# Side-chain edits in a minibinder against a bacterial DUF4325 domain-containing protein

The target is a bacterial DUF4325 domain-containing protein.

Target sequence: MDNKILVSIANDFSITPGPRSKEEGKFSGEAFRLNILEPKFKEAVEKNKKLVVNLDGVLGYGTSFLEEAFGGLARQYGSEKVLEVLELVSVEEPYFADDIINYIKDASK

Starting binder sequence: MDELERRLRDAIRELGPDSPRGRWATRSLEAYQAIVAAGDRSREARQIVALIEENLPRLEEYVAERRAAQ

In silico complex, binder last:
Amino acid sequence: MDNKILVSIANDFSITPGPRSKEEGKFSGEAFRLNILEPKFKEAVEKNKKLVVNLDGVLGYGTSFLEEAFGGLARQYGSEKVLEVLELVSVEEPYFADDIINYIKDASK
Amino acid sequence: MDELERRLRDAIRELGPDSPRGRWATRSLEAYQAIVAAGDRSREARQIVALIEENLPRLEEYVAERRAAQ
Repeated sequence: MDNKILVSIANDFSITPGPRSKEEGKFSGEAFRLNILEPKFKEAVEKNKKLVVNLDGVLGYGTSFLEEAFGGLARQYGSEKVLEVLELVSVEEPYFADDIINYIKDASK
Repeated sequence: MDELERRLRDAIRELGPDSPRGRWATRSLEAYQAIVAAGDRSREARQIVALIEENLPRLEEYVAERRAAQ
């Protein structure tokens, strides 16, 4: 039984997730949200699965990247729904997961 | 020695290169060294360096907190 859809930012997108918008850089939070995160989130919702996002393996995260990607998702689908479906793996720096949770929650304020 | 390189090397020494945060620091140091060695002054290289510099202080705070707890 496969109850999870898996995404690795480092492996599936970029090891340099820094800028907010596509105009600022190729590996932006906007690009990640539109091309990977949202499609996988919608699939997870449709199939009643969890979406697991692994944050390890990168050179770091821009705060703008994380807010655009995850805050943006939450603004579109609601903080509560995103928190219900999303699971975060951040072994290298657990603080990134804390930041993301805050950005998601802030979307409903 | 370059200040950013020194900070990354200090973090790796304190944490160990195989620890979770040590792996991040090692990866970052290698990326930075490659940029410097190539003389890469592109917008992309500057953004990578800025990303490393943005994230390094948290790592250094973790190291400092760890030392204080010992």

All structures and binding effects described here are computed, and none has been tested by experiment.

## 1. R23E/E54S/R58K

With R23E/E54S/R58K, the binder is expected to bind much less tightly than the starting design. Originally, binder R23 and R58 form salt bridges with target E92 and D99, respectively, while binder E54 hydrogen-bonds to target T63. The variant cannot be placed reliably on the target. Repulsion between the new E23 and target E92 is plausible, but no edit can be singled out.

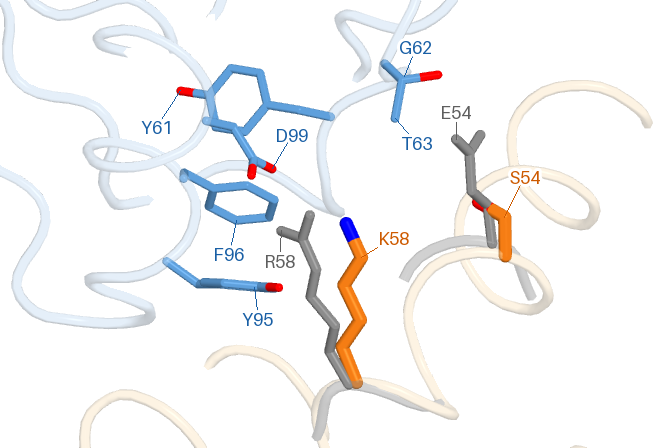
R58K and E54S overlaid on the earlier pose near target T63, Y95 and D99, with old side chains gray, new ones orange and target residues blue. The close-ups each come from a single predicted structure, whose polar contacts are dashed; the text follows the consensus of the predictions, so the two can differ.

## 2. S28R/A31L

Computed for S28R/A31L: much weaker binding to the target. In the starting design, binder A31 rests against target L59, which binder S28 only grazes. The variant has no dependable pose, perhaps because these larger side chains cannot both fit beside that leucine.

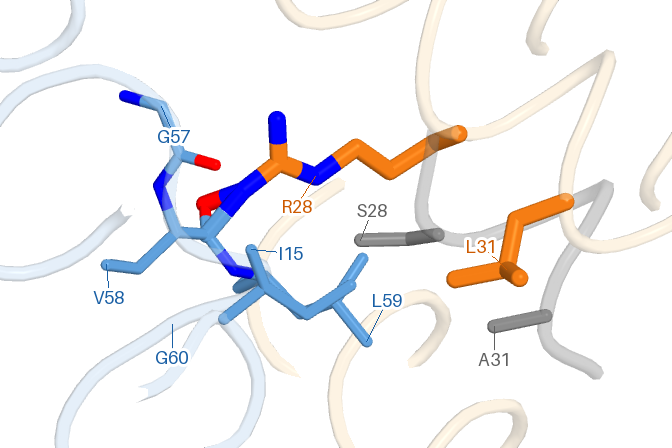
S28R and A31L near target G57, V58, L59 and G60.

## 3. R27K/E54S

Predicted affinity following R27K/E54S turns out far lower. Binder R27 hydrogen-bonds to the backbone of target G57 and V58 and pairs with target E92. Lysine keeps the charge but lacks arginine's broad array of donors, while serine at 54 may fall short of target T63. Either could matter, and the variant's binding mode is unresolved.

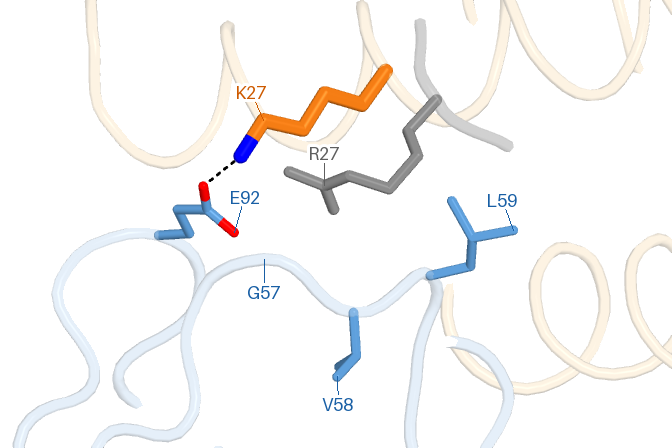
R27K beside target G57, V58, L59 and E92.

## 4. P17A

I'd call P17A a predicted winner for binding the target, and it becomes the running best. Neither proline nor alanine at this binder loop position makes a stable target contact, so the contacts do not explain the gain.

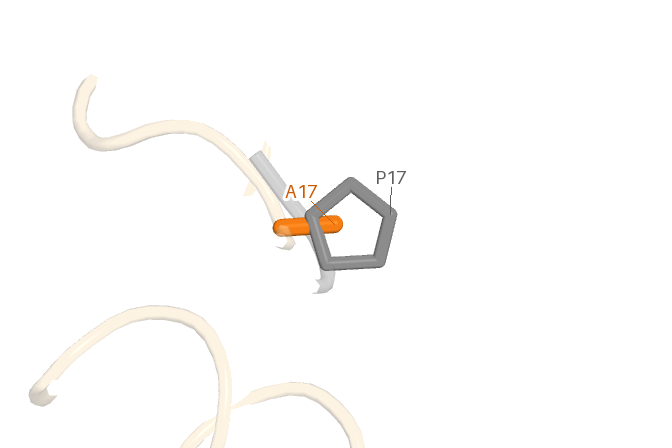
P17A in the binder, with no target residue near enough to draw.

## 5. L51A

With L51A, the binder is expected to bind far less tightly than the running best. Binder L51 nestles among target T16, L59, G60 and Y61, and with alanine no reliable pose remains. This single edit suggests that filling that space is central to the interface.

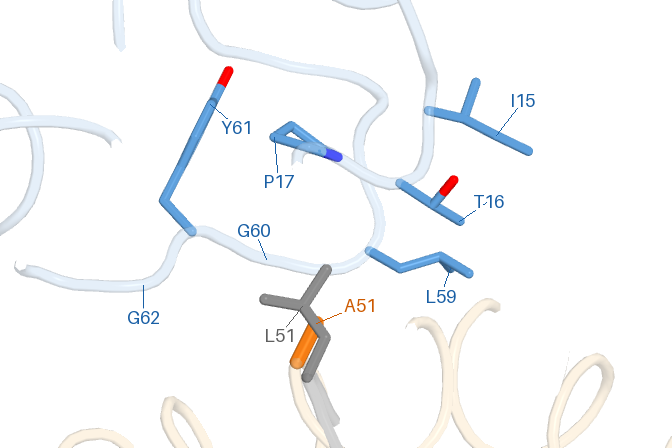
L51A among target T16, L59, G60 and Y61.

## 6. R21Y/R27E/R58N

Computed for R21Y/R27E/R58N: much weaker binding to the target. Binder R21, R27 and R58 form salt bridges with target E93, E92 and D99, respectively. Removing their charges and adding a carboxylate probably suits this acidic surface poorly, although the variant's pose is too uncertain to inspect.

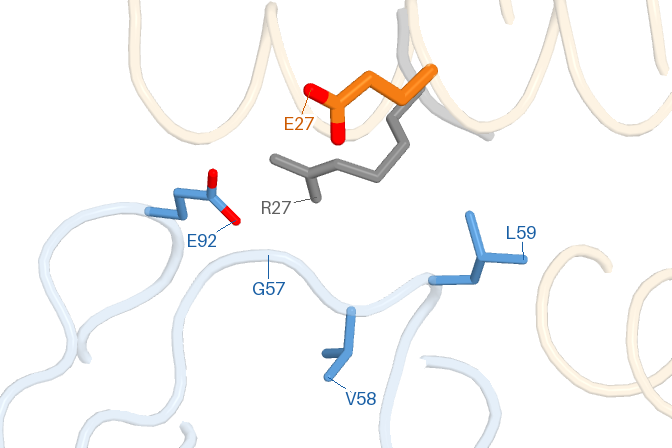
R27E overlaid on the earlier pose near target G57, V58, L59 and E92.

## 7. A25L/R66L

Modeled affinity following A25L/R66L turns out far higher, and both edits join the running best. Neither position holds a target contact before or after. Elsewhere, binder W24 gains packing against target E92, and binder S28 gains a hydrogen bond to the backbone of target L59. One or both leucines may help indirectly by settling the binder's helices.

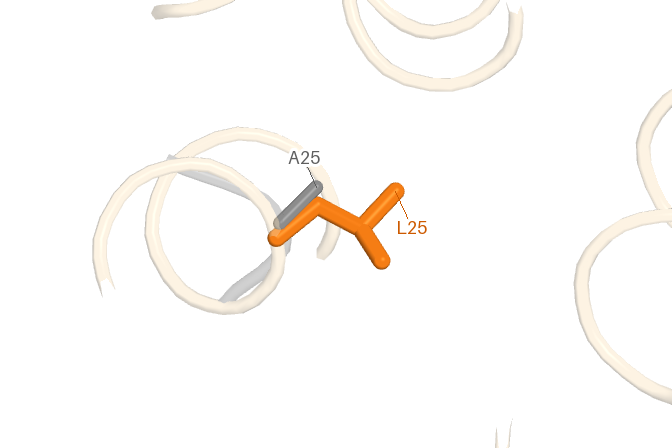
A25L in the binder, with no target residue near enough to draw.

## 8. W24R/Y32H/R41T/I48V

I'd call W24R/Y32H/R41T/I48V a winner for predicted binding, and all four edits are carried forward. Binder R24 keeps the tryptophan's hydrogen bond to the backbone of target L59 and its contact with F96, while trading packing on target E92 and E93 for packing on L59. Its charge may suit the acidic surroundings, though its contribution is not isolated. Binder V48 retains target T16 but loses L59, and binder positions 32 and 41 make no lasting contact.

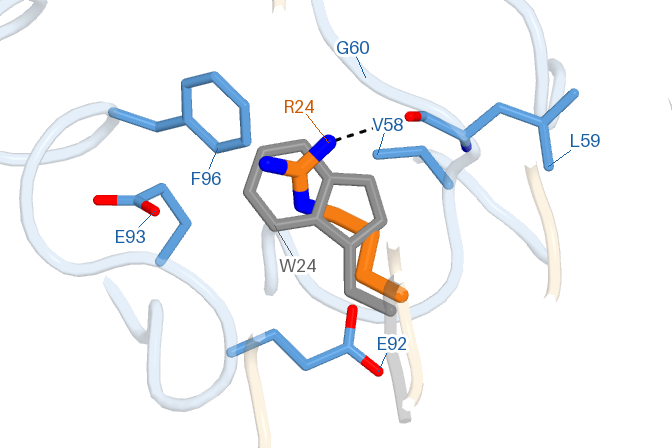
W24R among target L59, E92, E93 and F96.

## 9. S28N/V48I/Y62R

With S28N/V48I/Y62R, the binder is expected to bind less tightly. The edited positions keep their contacts: binder N28 bonds to the backbone of target L59, I48 meets target T16, and R62 skims target Y95. Elsewhere some packing is gained, but binder R24 stops packing on target L59 and binder Q47 loses its bond to target E24. A small shift in seating may be responsible.

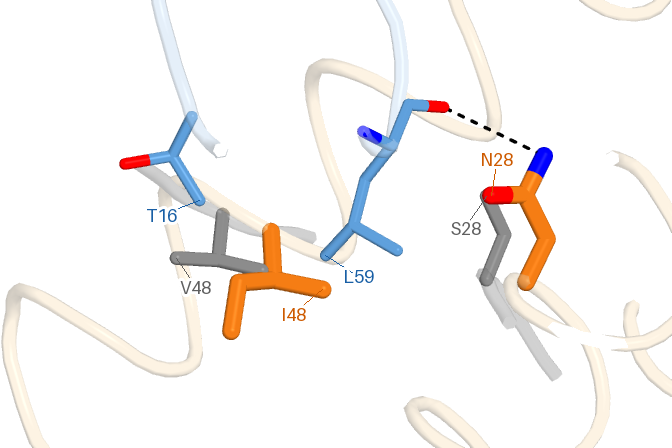
V48I and S28N near target T16 and L59.

## 10. R24S/R27V/Q47Y/E54Q

Computed for R24S/R27V/Q47Y/E54Q: far weaker binding to the target. Binder S24 engages target E92 in place of L59 and F96. Binder V27 gives up target G57, V58 and E92, and binder Q54 gives up target G62 and T63. Although binder Y47 finds new backbone hydrogen bonds at target P17 and G18, these apparently cannot offset the losses along the target's G57–T63 stretch.

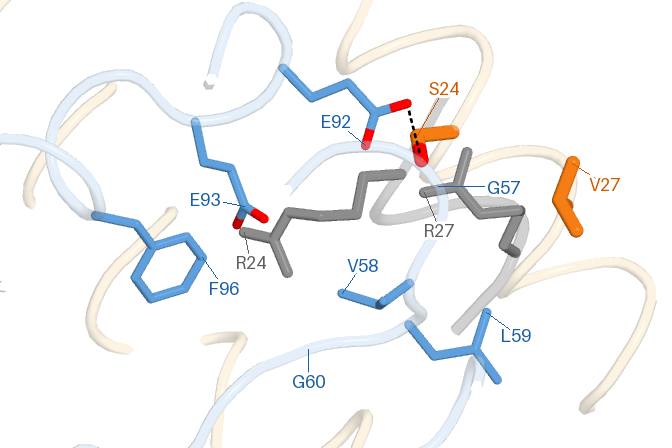
R24S and R27V near target G57, V58, L59, E92 and F96.

## 11. E44D/R58E

Predicted affinity following E44D/R58E turns out much lower. Binder position 44 has no stable contact in either form. At binder position 58, glutamate loses the salt bridge to target D99 and scarcely reaches Y95, while binder N55 leaves target F96. Reversing the charge near D99 is the likelier cause, although the edits are not separated.

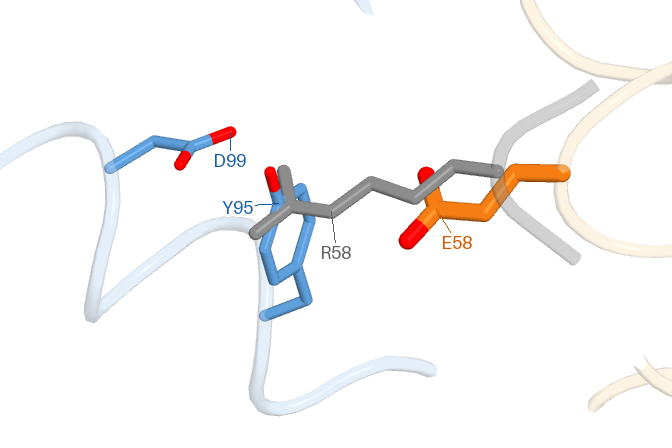
R58E beside target Y95 and D99.

## 12. L15V/L59S/E65R

I'd call L15V/L59S/E65R a predicted winner for binding the target, and it becomes the running best. Binder positions 15 and 65 make no persistent contact, and binder S59 only brushes target E93, where leucine brushes both E93 and Y95. The benefit may be indirect, since binder P20, R24 and A31 gain packing on target V91, E92 and L59, respectively.

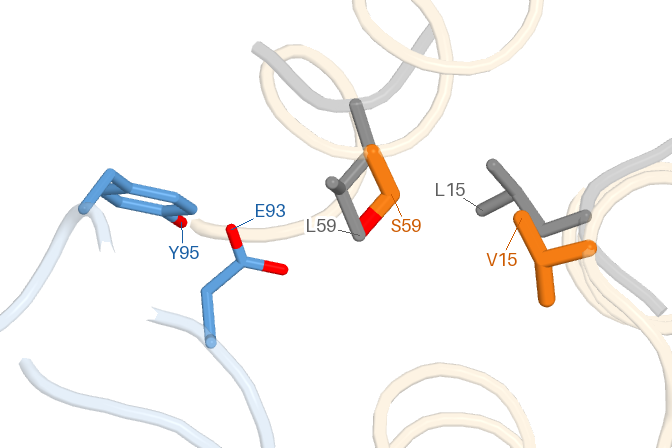
Binder edits L59S and L15V, with target E93 and Y95.

## 13. Q47R/L51Q/R58K

With Q47R/L51Q/R58K, the binder is expected to bind much less tightly. Binder R47 exchanges a backbone hydrogen bond at target E24 for packing on P19. Binder Q51 bonds to the backbone of target P17 and Y61 but no longer packs on T16 or P17, and binder K58 keeps target Y95 without bridging to D99. The new hydrogen bonds may not repay the cost of burying a polar group and losing a salt bridge.

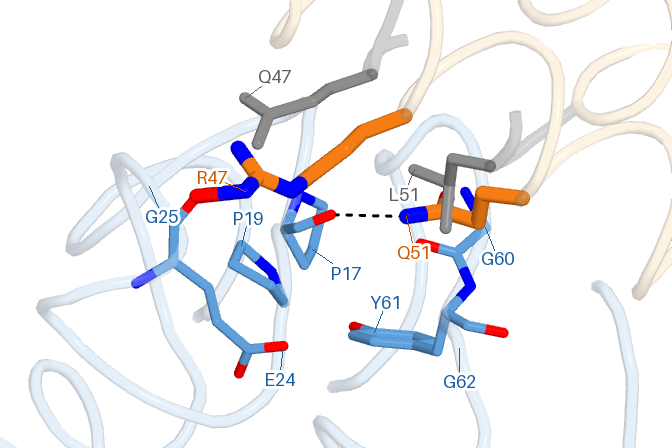
L51Q and Q47R near target P17, P19, E24 and Y61.

## 14. Q47I/R58G

Computed for Q47I/R58G: weaker binding to the target. The side chain of binder I47 cannot hydrogen-bond to the backbone of target E24, and binder G58 offers nothing to target Y95 or D99. New contacts, including a hydrogen bond from binder Y62 to target E93, may soften the loss.

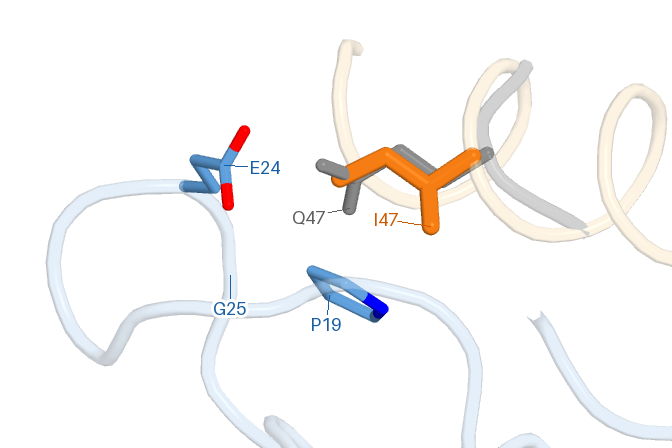
Q47I near target P19, E24 and G25.

## 15. S28A/H32Y/A34G/S59G

Modeled affinity following S28A/H32Y/A34G/S59G turns out far lower. Binder A28 lacks the hydroxyl that bonds to the backbone of target L59, and binder R24 loses target F96. The other edited positions touch the target faintly at most, but two new glycines may also destabilize the binder's helices.

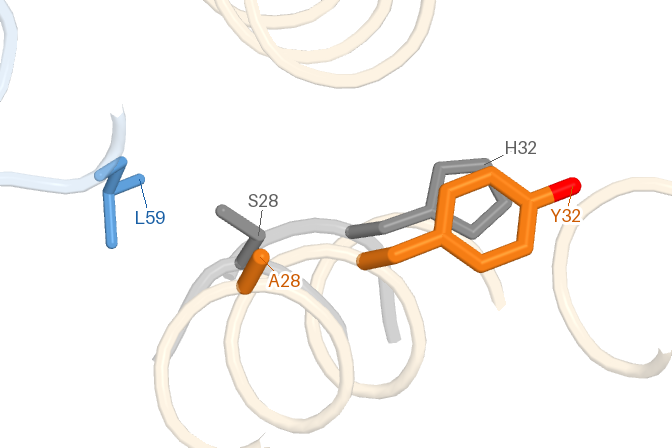
S28A and H32Y with target L59.

## 16. R21H/V48S

I'd call R21H/V48S about neutral for predicted binding, and the running best stays unchanged. Binder H21 replaces the salt bridge to target E93 with a backbone hydrogen bond at E92 and packing on Y95. Binder S48 largely withdraws from target T16. Gains and losses, here and elsewhere in the interface, appear to cancel.

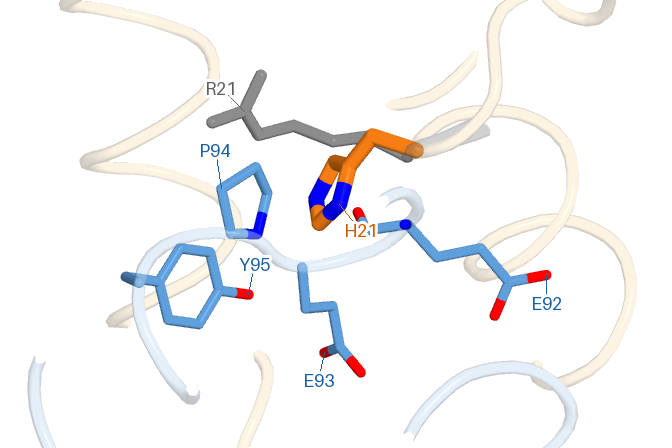
R21H near target E92, E93, P94 and Y95.

## The best design and what the predictions favor

The best design is variant 12, which carries L15V/P17A/W24R/A25L/Y32H/R41T/I48V/L59S/E65R/R66L. Its interface is modeled with confidence, and it is predicted to bind far more tightly than the starting design.

Final binder sequence: MDELERRLRDAIREVGADSPRGRRLTRSLEAHQAIVAAGDTSREARQVVALIEENLPRSEEYVARLRAAQ

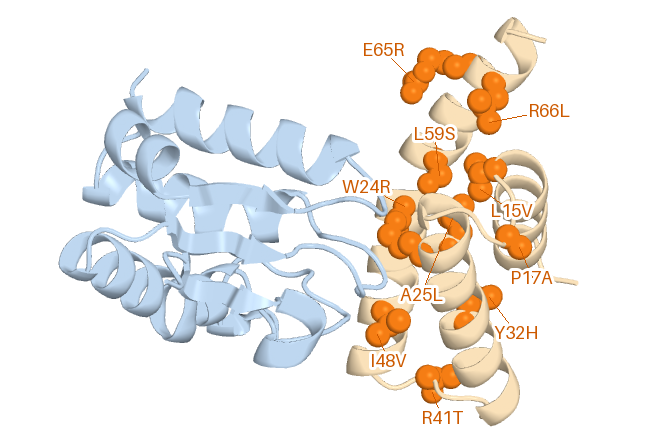
The final complex, with the target pale blue, the binder pale orange and side chains that differ from the start as orange spheres.

The predictions favor a binder whose second and third helices hydrogen-bond to the target backbone between G57 and T63. Binder R27 addresses target G57 and V58, binder R24 and S28 address target L59, binder N55 addresses target Y61, and binder E54 addresses target T63. Amid these polar contacts, binder position 51 favors a bulky hydrophobic side chain such as leucine, while the small binder A31 fits against target L59. Binder R43 and Q47 add bonds to the backbone of target E24.

The target's acidic E92, E93 and D99 favor positive partners, particularly arginines at binder positions 27 and 58, which combine charge with packing. Binder positions 21 and 48 seem more tolerant, at least when changed together. Positions with little or no target contact also deserve attention, since every predicted improvement includes edits there.

The predictions argue most directly against shortening binder L51 to alanine. With less certainty, because the edits come in groups, they disfavor acidic residues facing the target's acidic patch, lysine in place of binder R27 or R58, added bulk at binder positions 28 and 31, glycines within the helices, and the loss of side chains that bond to the target backbone.